# A minibinder for an Omnitrophota RNA-binding protein

Let's begin with a phenylalanine. It sits on a helix of our target, offering an aromatic ring amid polar and charged neighbors, with a stretch of strand nearby. The target is an RNA-binding protein from an unclassified Candidatus Omnitrophota bacterium, and we may be looking at just one domain of it.

Here is the target: MDDIRTILPKVIKGFEDPEKQKRSRLIDSWASIAGEKLTKQTRPKLSSKGILYVYVSDSVLAFEISQRYRQSLLKRAQAALGEETIKEVRVLVGK

And here is the starting binder, 65 residues long: MSEEDKSNWEQDKEQAEAYKEAFKKAGLEKEFEEFKKLVEDPEEFAKKSKDFLSEEALKKLREAN

The predicted pose of the binder on its target:
């Protein structure tokens, strides 16, 4: 039986850390955004400014993503999480 | 030129040297020098970077590294 005294704590808990919620949604959605192949070779991180960092240890893959997939990743991430959440994708070559 | 294009150009210009050794291993040193030239011109970069390497050249790059 849900009344306002039971529902309000659940709603408030869901908004306790909106940045954590955004990062959780990103992680849950990454396979659909990046596709199975890229998901295994990349690590996404979302900044509070809406920059989606895509870390790639392999420089060849980073080049390929930067030249071929950056735009589609941006559009797919925006479709999944909202244009207000994702403004830009940055691909970083790094371990 | 859009803000997105400018951001992509700035990132790739900054990271271009990170690709040098991979291109060298694949025998694509000439293509790397052409990429270095491309990142110096933001409008040409925005137009051409997506198709800079053919699928065959990209395959060579992957296979060598």
């Amino acid at each position: 039986m849900d009344d306002i005294r039971t529902i309000l704590p659940k709603v408030i808990k869901g908004f306790e850390d909106p940045e954590k919620q955004k990062r959780s949604r990103l992680i849950d959605s990454w396979a659909s955004i990046a596709g199975e192949k890229l998901t295994k070779q990349t690590r996404p991180k979302l900044s509070s400014k809406g920059i989606l960092y895509v870390y790639v240890s392999d420089s060849v893959l980073a080049f390929e993503i930067s030249q071929r997939y950056r735009q589609s990743l941006l559009k797919r991430a925006q479709a999944a999480l909202g244009e207000e959440t994702i403004k830009e994708v940055r691909v970083l070559v790094g371990k | 030129m859009s803000e997105e294009d400018k951001s992509n150009w700035e990132q790739d210009k900054e990271q271009a040297e990170a690709y040098k050794e991979a291109f060298k291993k694949a025998g694509l040193e000439k293509e790397f020098e052409e990429f270095k030239k491309l990142v110096e011109d933001p409008e040409e970069f925005a137009k051409k970077s997506k198709d800079f390497l053919s699928e065959e050249a990209l395959k060579k790059l992957r296979e060598a590294n």

Every structure and every change in binding I describe is computed; none is measured.

That phenylalanine is the target's Phe63, and the binder's Tyr19, Phe23, Phe35 and Leu53 gather around it. Binder helix 1 also runs along the target strand from Glu88 to Val93, while helix 4 meets the target's Val60, Glu64 and Arg68. Each round makes a swap or two in the parent sequence, meaning the best binder so far, and is judged against it.

## Helix 1 and the polar side of the site

In round one we change aspartate 12 to methionine, and the predicted effect is strongly negative. Asp12, on helix 1, hydrogen-bonds to the target's Gln67 and forms a salt bridge with Arg70. Methionine has no charge to offer that arginine, which may be why the model cannot place this variant with confidence.

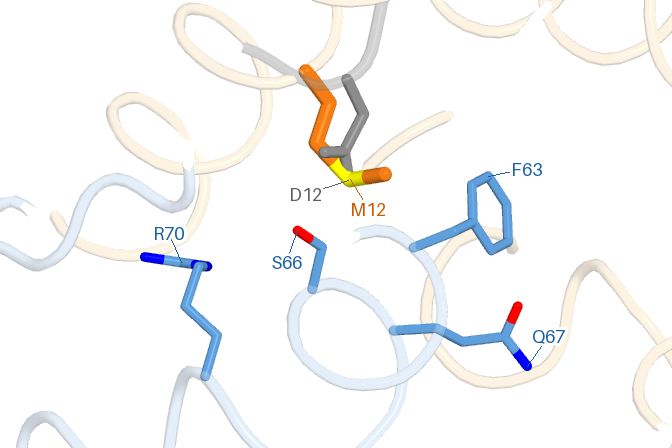
Aspartate 12 to methionine, with the old side chain gray, the new one orange and the target's Phe63, Ser66, Gln67 and Arg70 blue. Throughout, dashed lines are the polar contacts of just the one model drawn; a bond that most other predictions lack is treated as absent in the text.

Round two takes glutamine 15 to isoleucine, which ranks far worse. Gln15 lies against the target's Leu92 and hydrogen-bonds to the backbone of Val91 and Val93. An amide suits exposed strand backbone, and a hydrocarbon side chain cannot make those bonds. That is a plausible cause, though we get no dependable complex to inspect.

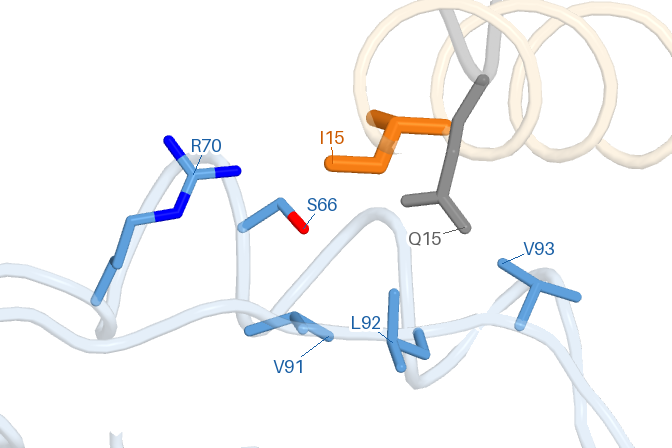
Glutamine 15 to isoleucine, overlaid on the parent pose near target Val91, Leu92 and Val93.

Round three is glutamate 4 to aspartate, and it is computed to be highly unfavorable. Near the start of helix 1, Glu4 only grazes the target's Gln71 and Leu74. The swap keeps the charge and removes one methylene, yet the docking becomes uncertain. The contacts don't explain it.

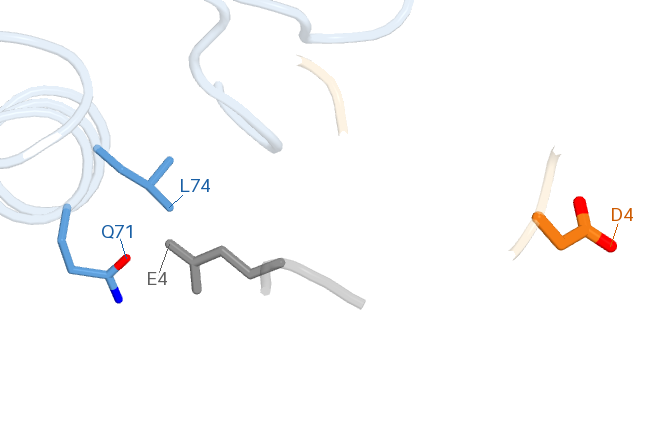
Glutamate 4 to aspartate, overlaid on the parent pose beside target Gln71 and Leu74.

Round four pairs glutamate 4 to phenylalanine with phenylalanine 35 to aspartate. The pair is far inferior by the score, with no reliable pose. Phe35, on helix 2, rests against the target's Phe63 and Gln67, so aspartate would put a charge beside an aromatic ring. But position 4 changes too, and we cannot divide the blame.

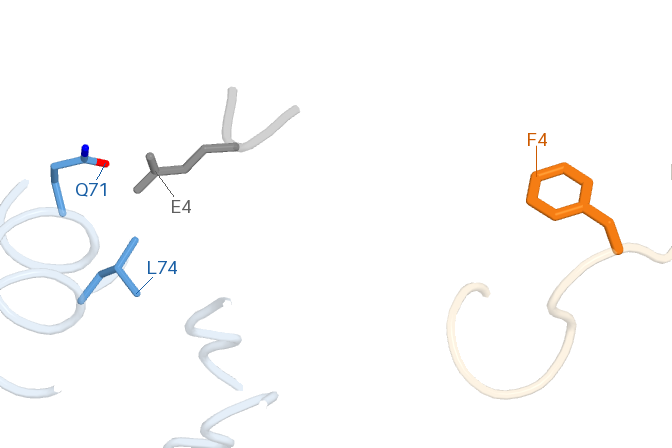
Glutamate 4 to phenylalanine, overlaid on the parent pose beside target Gln71 and Leu74.

In round five, glutamine 11 to asparagine ranks much worse. Gln11 reaches from helix 1 to hydrogen-bond with the backbone of the target's Val89 and Val91, and it leans on Arg90. Asparagine carries the same amide on a shorter stem. Perhaps that reach falls short in this parent, but the placement is too doubtful to tell.

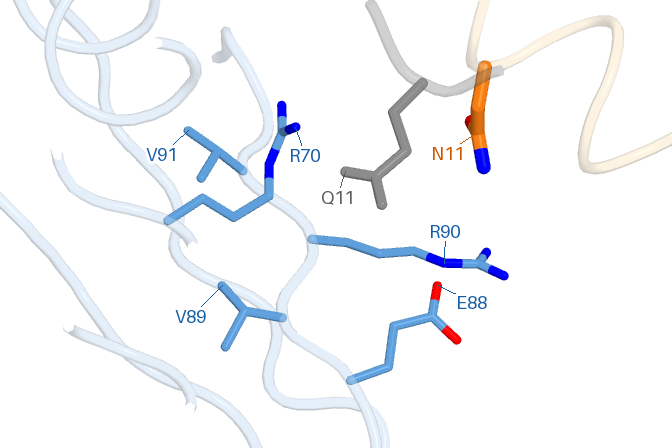
Glutamine 11 to asparagine, overlaid on the parent pose near target Val89, Arg90 and Val91.

## Along the target helix

Round six changes serine 49 to arginine, with a large negative predicted effect. Ser49, on helix 3, just brushes the target's Gln67. A long positive side chain might be unwelcome so near the target's Arg68 and Arg70. That is a guess, since no convincing arrangement emerges.

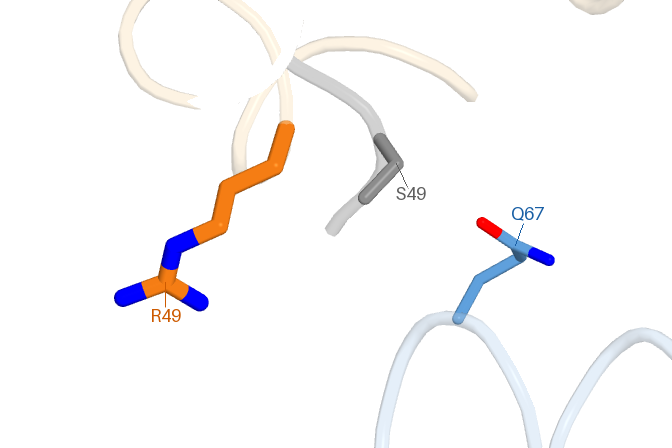
Serine 49 to arginine, overlaid on the parent pose beside target Gln67.

Round seven, alanine 22 to isoleucine, is computed to be favorable. From helix 1, the alanine hardly reaches the target's Ser59 and Val60, whereas isoleucine settles against both. It seems to fill spare room with a nonpolar surface suited to the valine. Meanwhile, the binder's Gln15 loses its bond to the Val93 backbone, and Tyr19 comes away from Ser59 and Ala62. Ile22 joins the parent sequence.

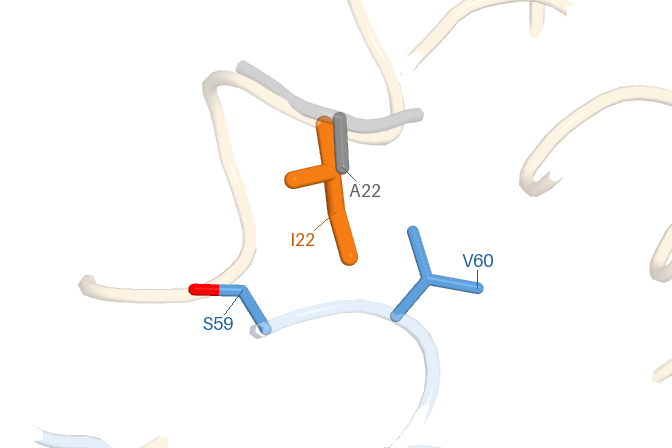
Alanine 22 to isoleucine, with target Ser59 and Val60.

For round eight we take phenylalanine 35 to valine, and the result is far inferior by the score. Valine is still hydrophobic, but it is small, and probably cannot span the distance to the target's Phe63 and Gln67 as the ring does. The model finds no trustworthy fit.

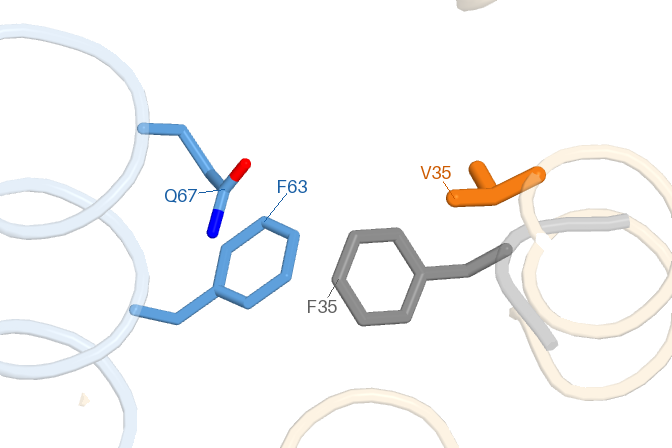
Phenylalanine 35 to valine, overlaid on the parent pose near target Phe63 and Gln67.

In round nine, leucine 53 to proline ranks better. This residue sits in the loop before helix 4. Leucine touches the target's Phe63 and hydrogen-bonds through its backbone to Arg68; proline does both and adds contact with Gln67. The binder's Phe52 and Leu61 now reach Phe63 too, while Phe35 lets go of Gln67. Proline restricts the backbone, so it may hold the loop in a shape that closes around the target's ring. We carry Pro53 forward.

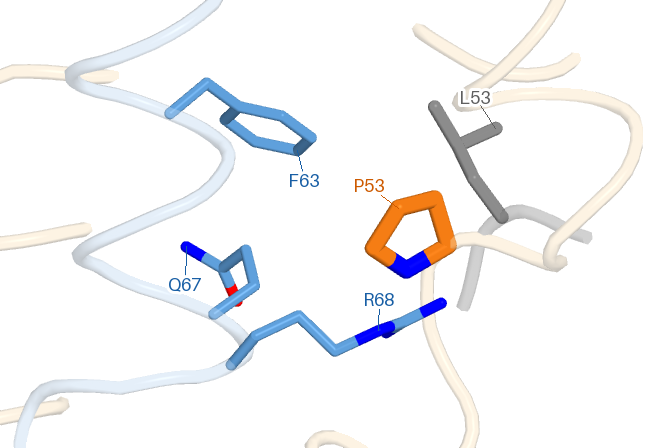
Leucine 53 to proline, with target Phe63, Gln67 and Arg68.

## The strand edge

Round ten changes glutamine 15 to asparagine, and the predicted effect is negative. The shorter amide keeps the hydrogen bond to the target's Val91 backbone and picks up contact with Val93. Elsewhere, the binder's Leu61 leaves Val60. These contacts give no clear reason for the decline, though it is milder than we saw with isoleucine in the starting binder.

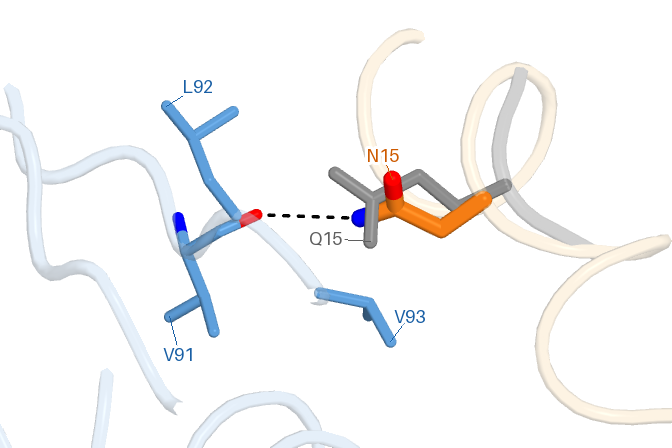
Glutamine 15 to asparagine, with target Val91, Leu92 and Val93.

Round eleven combines glutamine 11 to asparagine with alanine 18 to histidine, and together they are computed to be strongly favorable. Like the glutamine in this parent, Asn11 hydrogen-bonds to the target's Arg70 and Val91 backbone and lies against Arg90. It gives up the Val89 bond and gains packing against Val91. Farther along helix 1, Ala18 has no lasting contact, but histidine lays its ring on the target's Val93.

The neighbors adjust as well. The binder's Glu10 gains a salt bridge to Arg90, Gln15 moves its backbone bond from Val91 to Val93 and regains Leu92, and Leu61 releases Val60. Helix 1 may simply sit better along the strand. Remember that Asn11 alone fared badly in the starting binder. But the parent has changed since then, and His18 is never tested alone, so neither swap can claim the credit. Both enter the parent sequence.

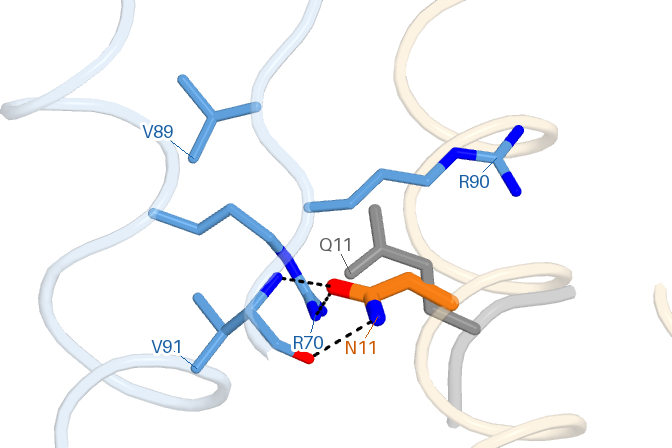
Glutamine 11 to asparagine, with target Arg70, Val89, Arg90 and Val91.

## The aromatic patch and the flanks of helix 1

Round twelve returns to phenylalanine 35 to valine, which ranks far worse in this parent too. Phe35 now touches only the target's Phe63, yet shrinking it again leaves the complex unresolved. The ring may matter for that contact, for the binder's own core, or for both.

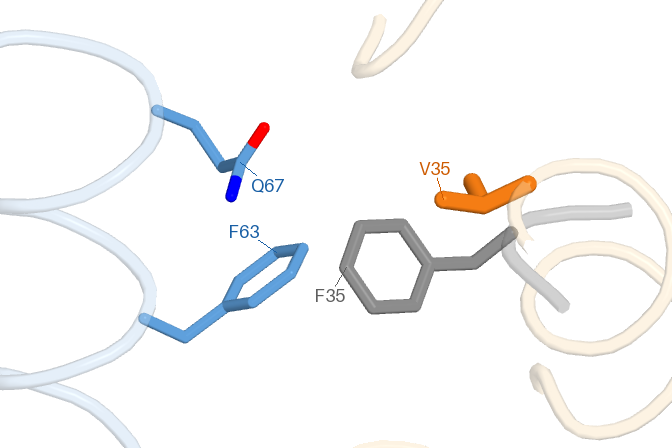
Phenylalanine 35 to valine, overlaid on the parent pose near target Phe63 and Gln67.

Round thirteen is glutamate 10 to alanine, and its predicted effect is sharply negative. Alanine cannot form Glu10's salt bridge to the target's Arg90, and the model is left unsure where the binder sits. I infer that this charge pair helps position helix 1 on the strand.

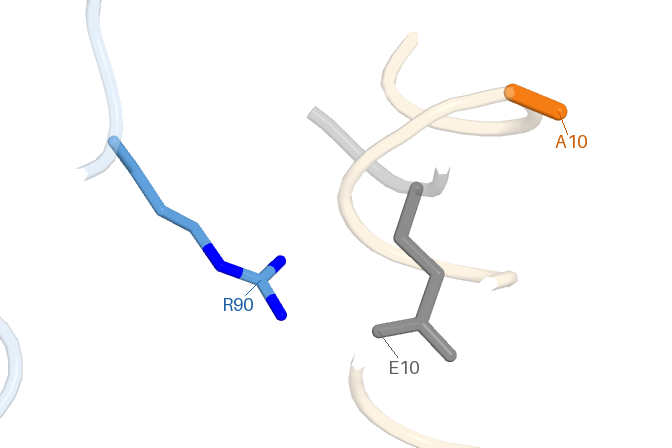
Glutamate 10 to alanine, overlaid on the parent pose beside target Arg90.

In round fourteen, aspartate 12 to methionine is once more far inferior by the score. This time we have a pose to read. Methionine nestles against the target's Phe63 and Ser66, giving up the aspartate's bonds to Gln67 and Arg70. The binder's Ser49 and the backbone of Phe52 now hydrogen-bond to Gln67, while Tyr19 loses its bond to Ser66 and Pro53 its contact with Gln67. Apparently the new contacts do not make up for leaving Arg70 without its acidic partner.

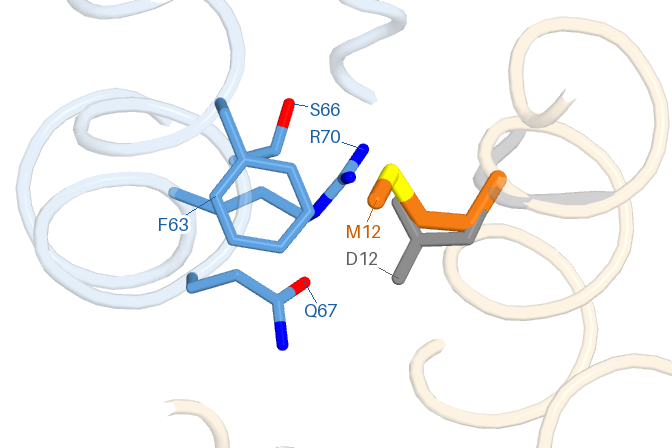
Aspartate 12 to methionine, with target Phe63, Ser66, Gln67 and Arg70.

Round fifteen revisits glutamate 4 to aspartate, and it is computed to be very unfavorable. Glu4 merely skims the target's Gln71. Asp4 turns up somewhere else, hydrogen-bonding to the target's Ser47 and Tyr53 and touching its Lys49 and Ile51. The binder's Glu3 and Lys6 now meet Arg90 through their backbones, while Ser7 loses Glu88, Glu10 loses Arg90 and Asn11 loses Arg70. This looks like a displaced helix 1, though why so small a swap moves it is unclear.

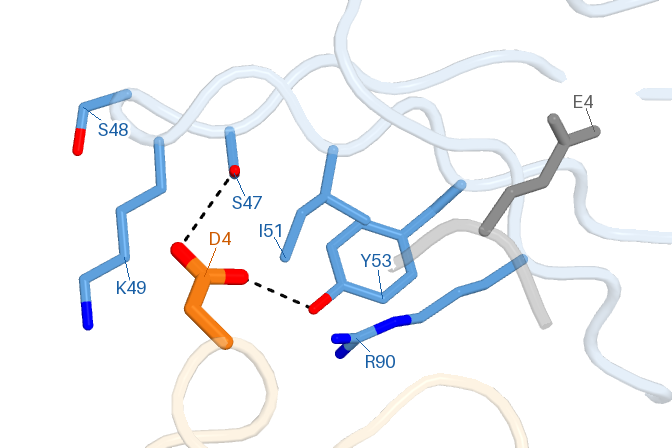
Glutamate 4 to aspartate, with the parent binder overlaid on the new pose near target Ser47, Lys49, Ile51, Tyr53 and Arg90.

Round sixteen takes isoleucine 22 to tyrosine, which ranks much worse and yields no credible docking. Isoleucine fits against the target's Ser59 and Val60. Since it also outranks alanine, the space there probably suits a medium nonpolar side chain, with tyrosine too bulky or too polar.

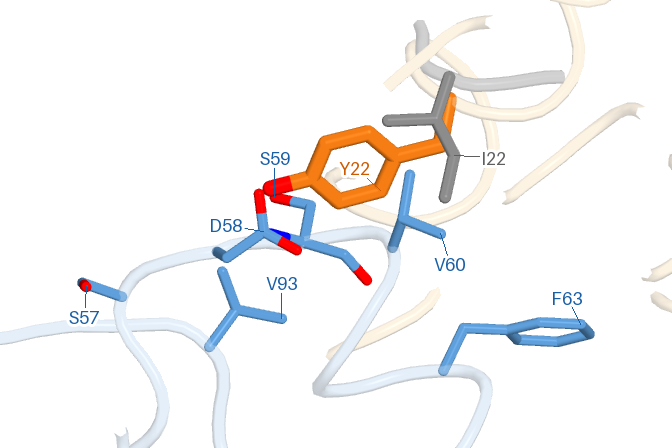
Isoleucine 22 to tyrosine, overlaid on the parent pose near target Ser59, Val60 and Phe63.

## The whole interface

The best design is the one from round eleven, carrying Asn11, His18, Ile22 and Pro53. It ranks far better than the start, and its interface is predicted with confidence.

Its sequence is: MSEEDKSNWENDKEQAEHYKEIFKKAGLEKEFEEFKKLVEDPEEFAKKSKDFPSEEALKKLREAN

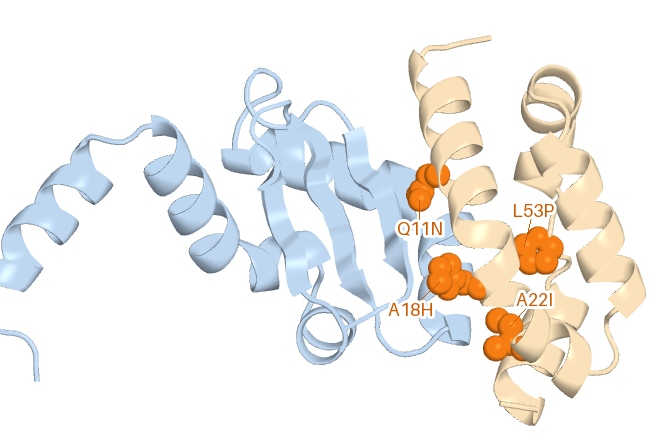
The final complex, with the target pale blue, the binder pale orange and the side chains that differ from the start as orange spheres.

So what does this target want? The predictions favor a largely nonpolar cradle for its Phe63, built from the binder's Tyr19, Phe23, Phe35, Phe52, Pro53 and Leu61. They favor keeping the large ring at binder position 35, proline in the loop at 53, and a medium hydrophobe at 22 facing the target's Ser59 and Val60.

On the polar side, they favor acids at binder positions 10 and 12, paired with the target's Arg90 and Arg70. Along the strand they favor amides that bond to backbone: glutamine at 15, and asparagine at 11 in company with histidine at 18. Helix 4 keeps salt bridges from Glu55 to the target's Arg68 and from Arg62 to its Glu64, although no round tests them.

The predictions argue against removing those helix 1 acids, shortening Gln15 or making it hydrophobic, shrinking Phe35, and putting tyrosine at 22. They also favor leaving the binder's Glu4 and Ser49 as they are, because a residue that scarcely meets the target can still matter to the modelled pose.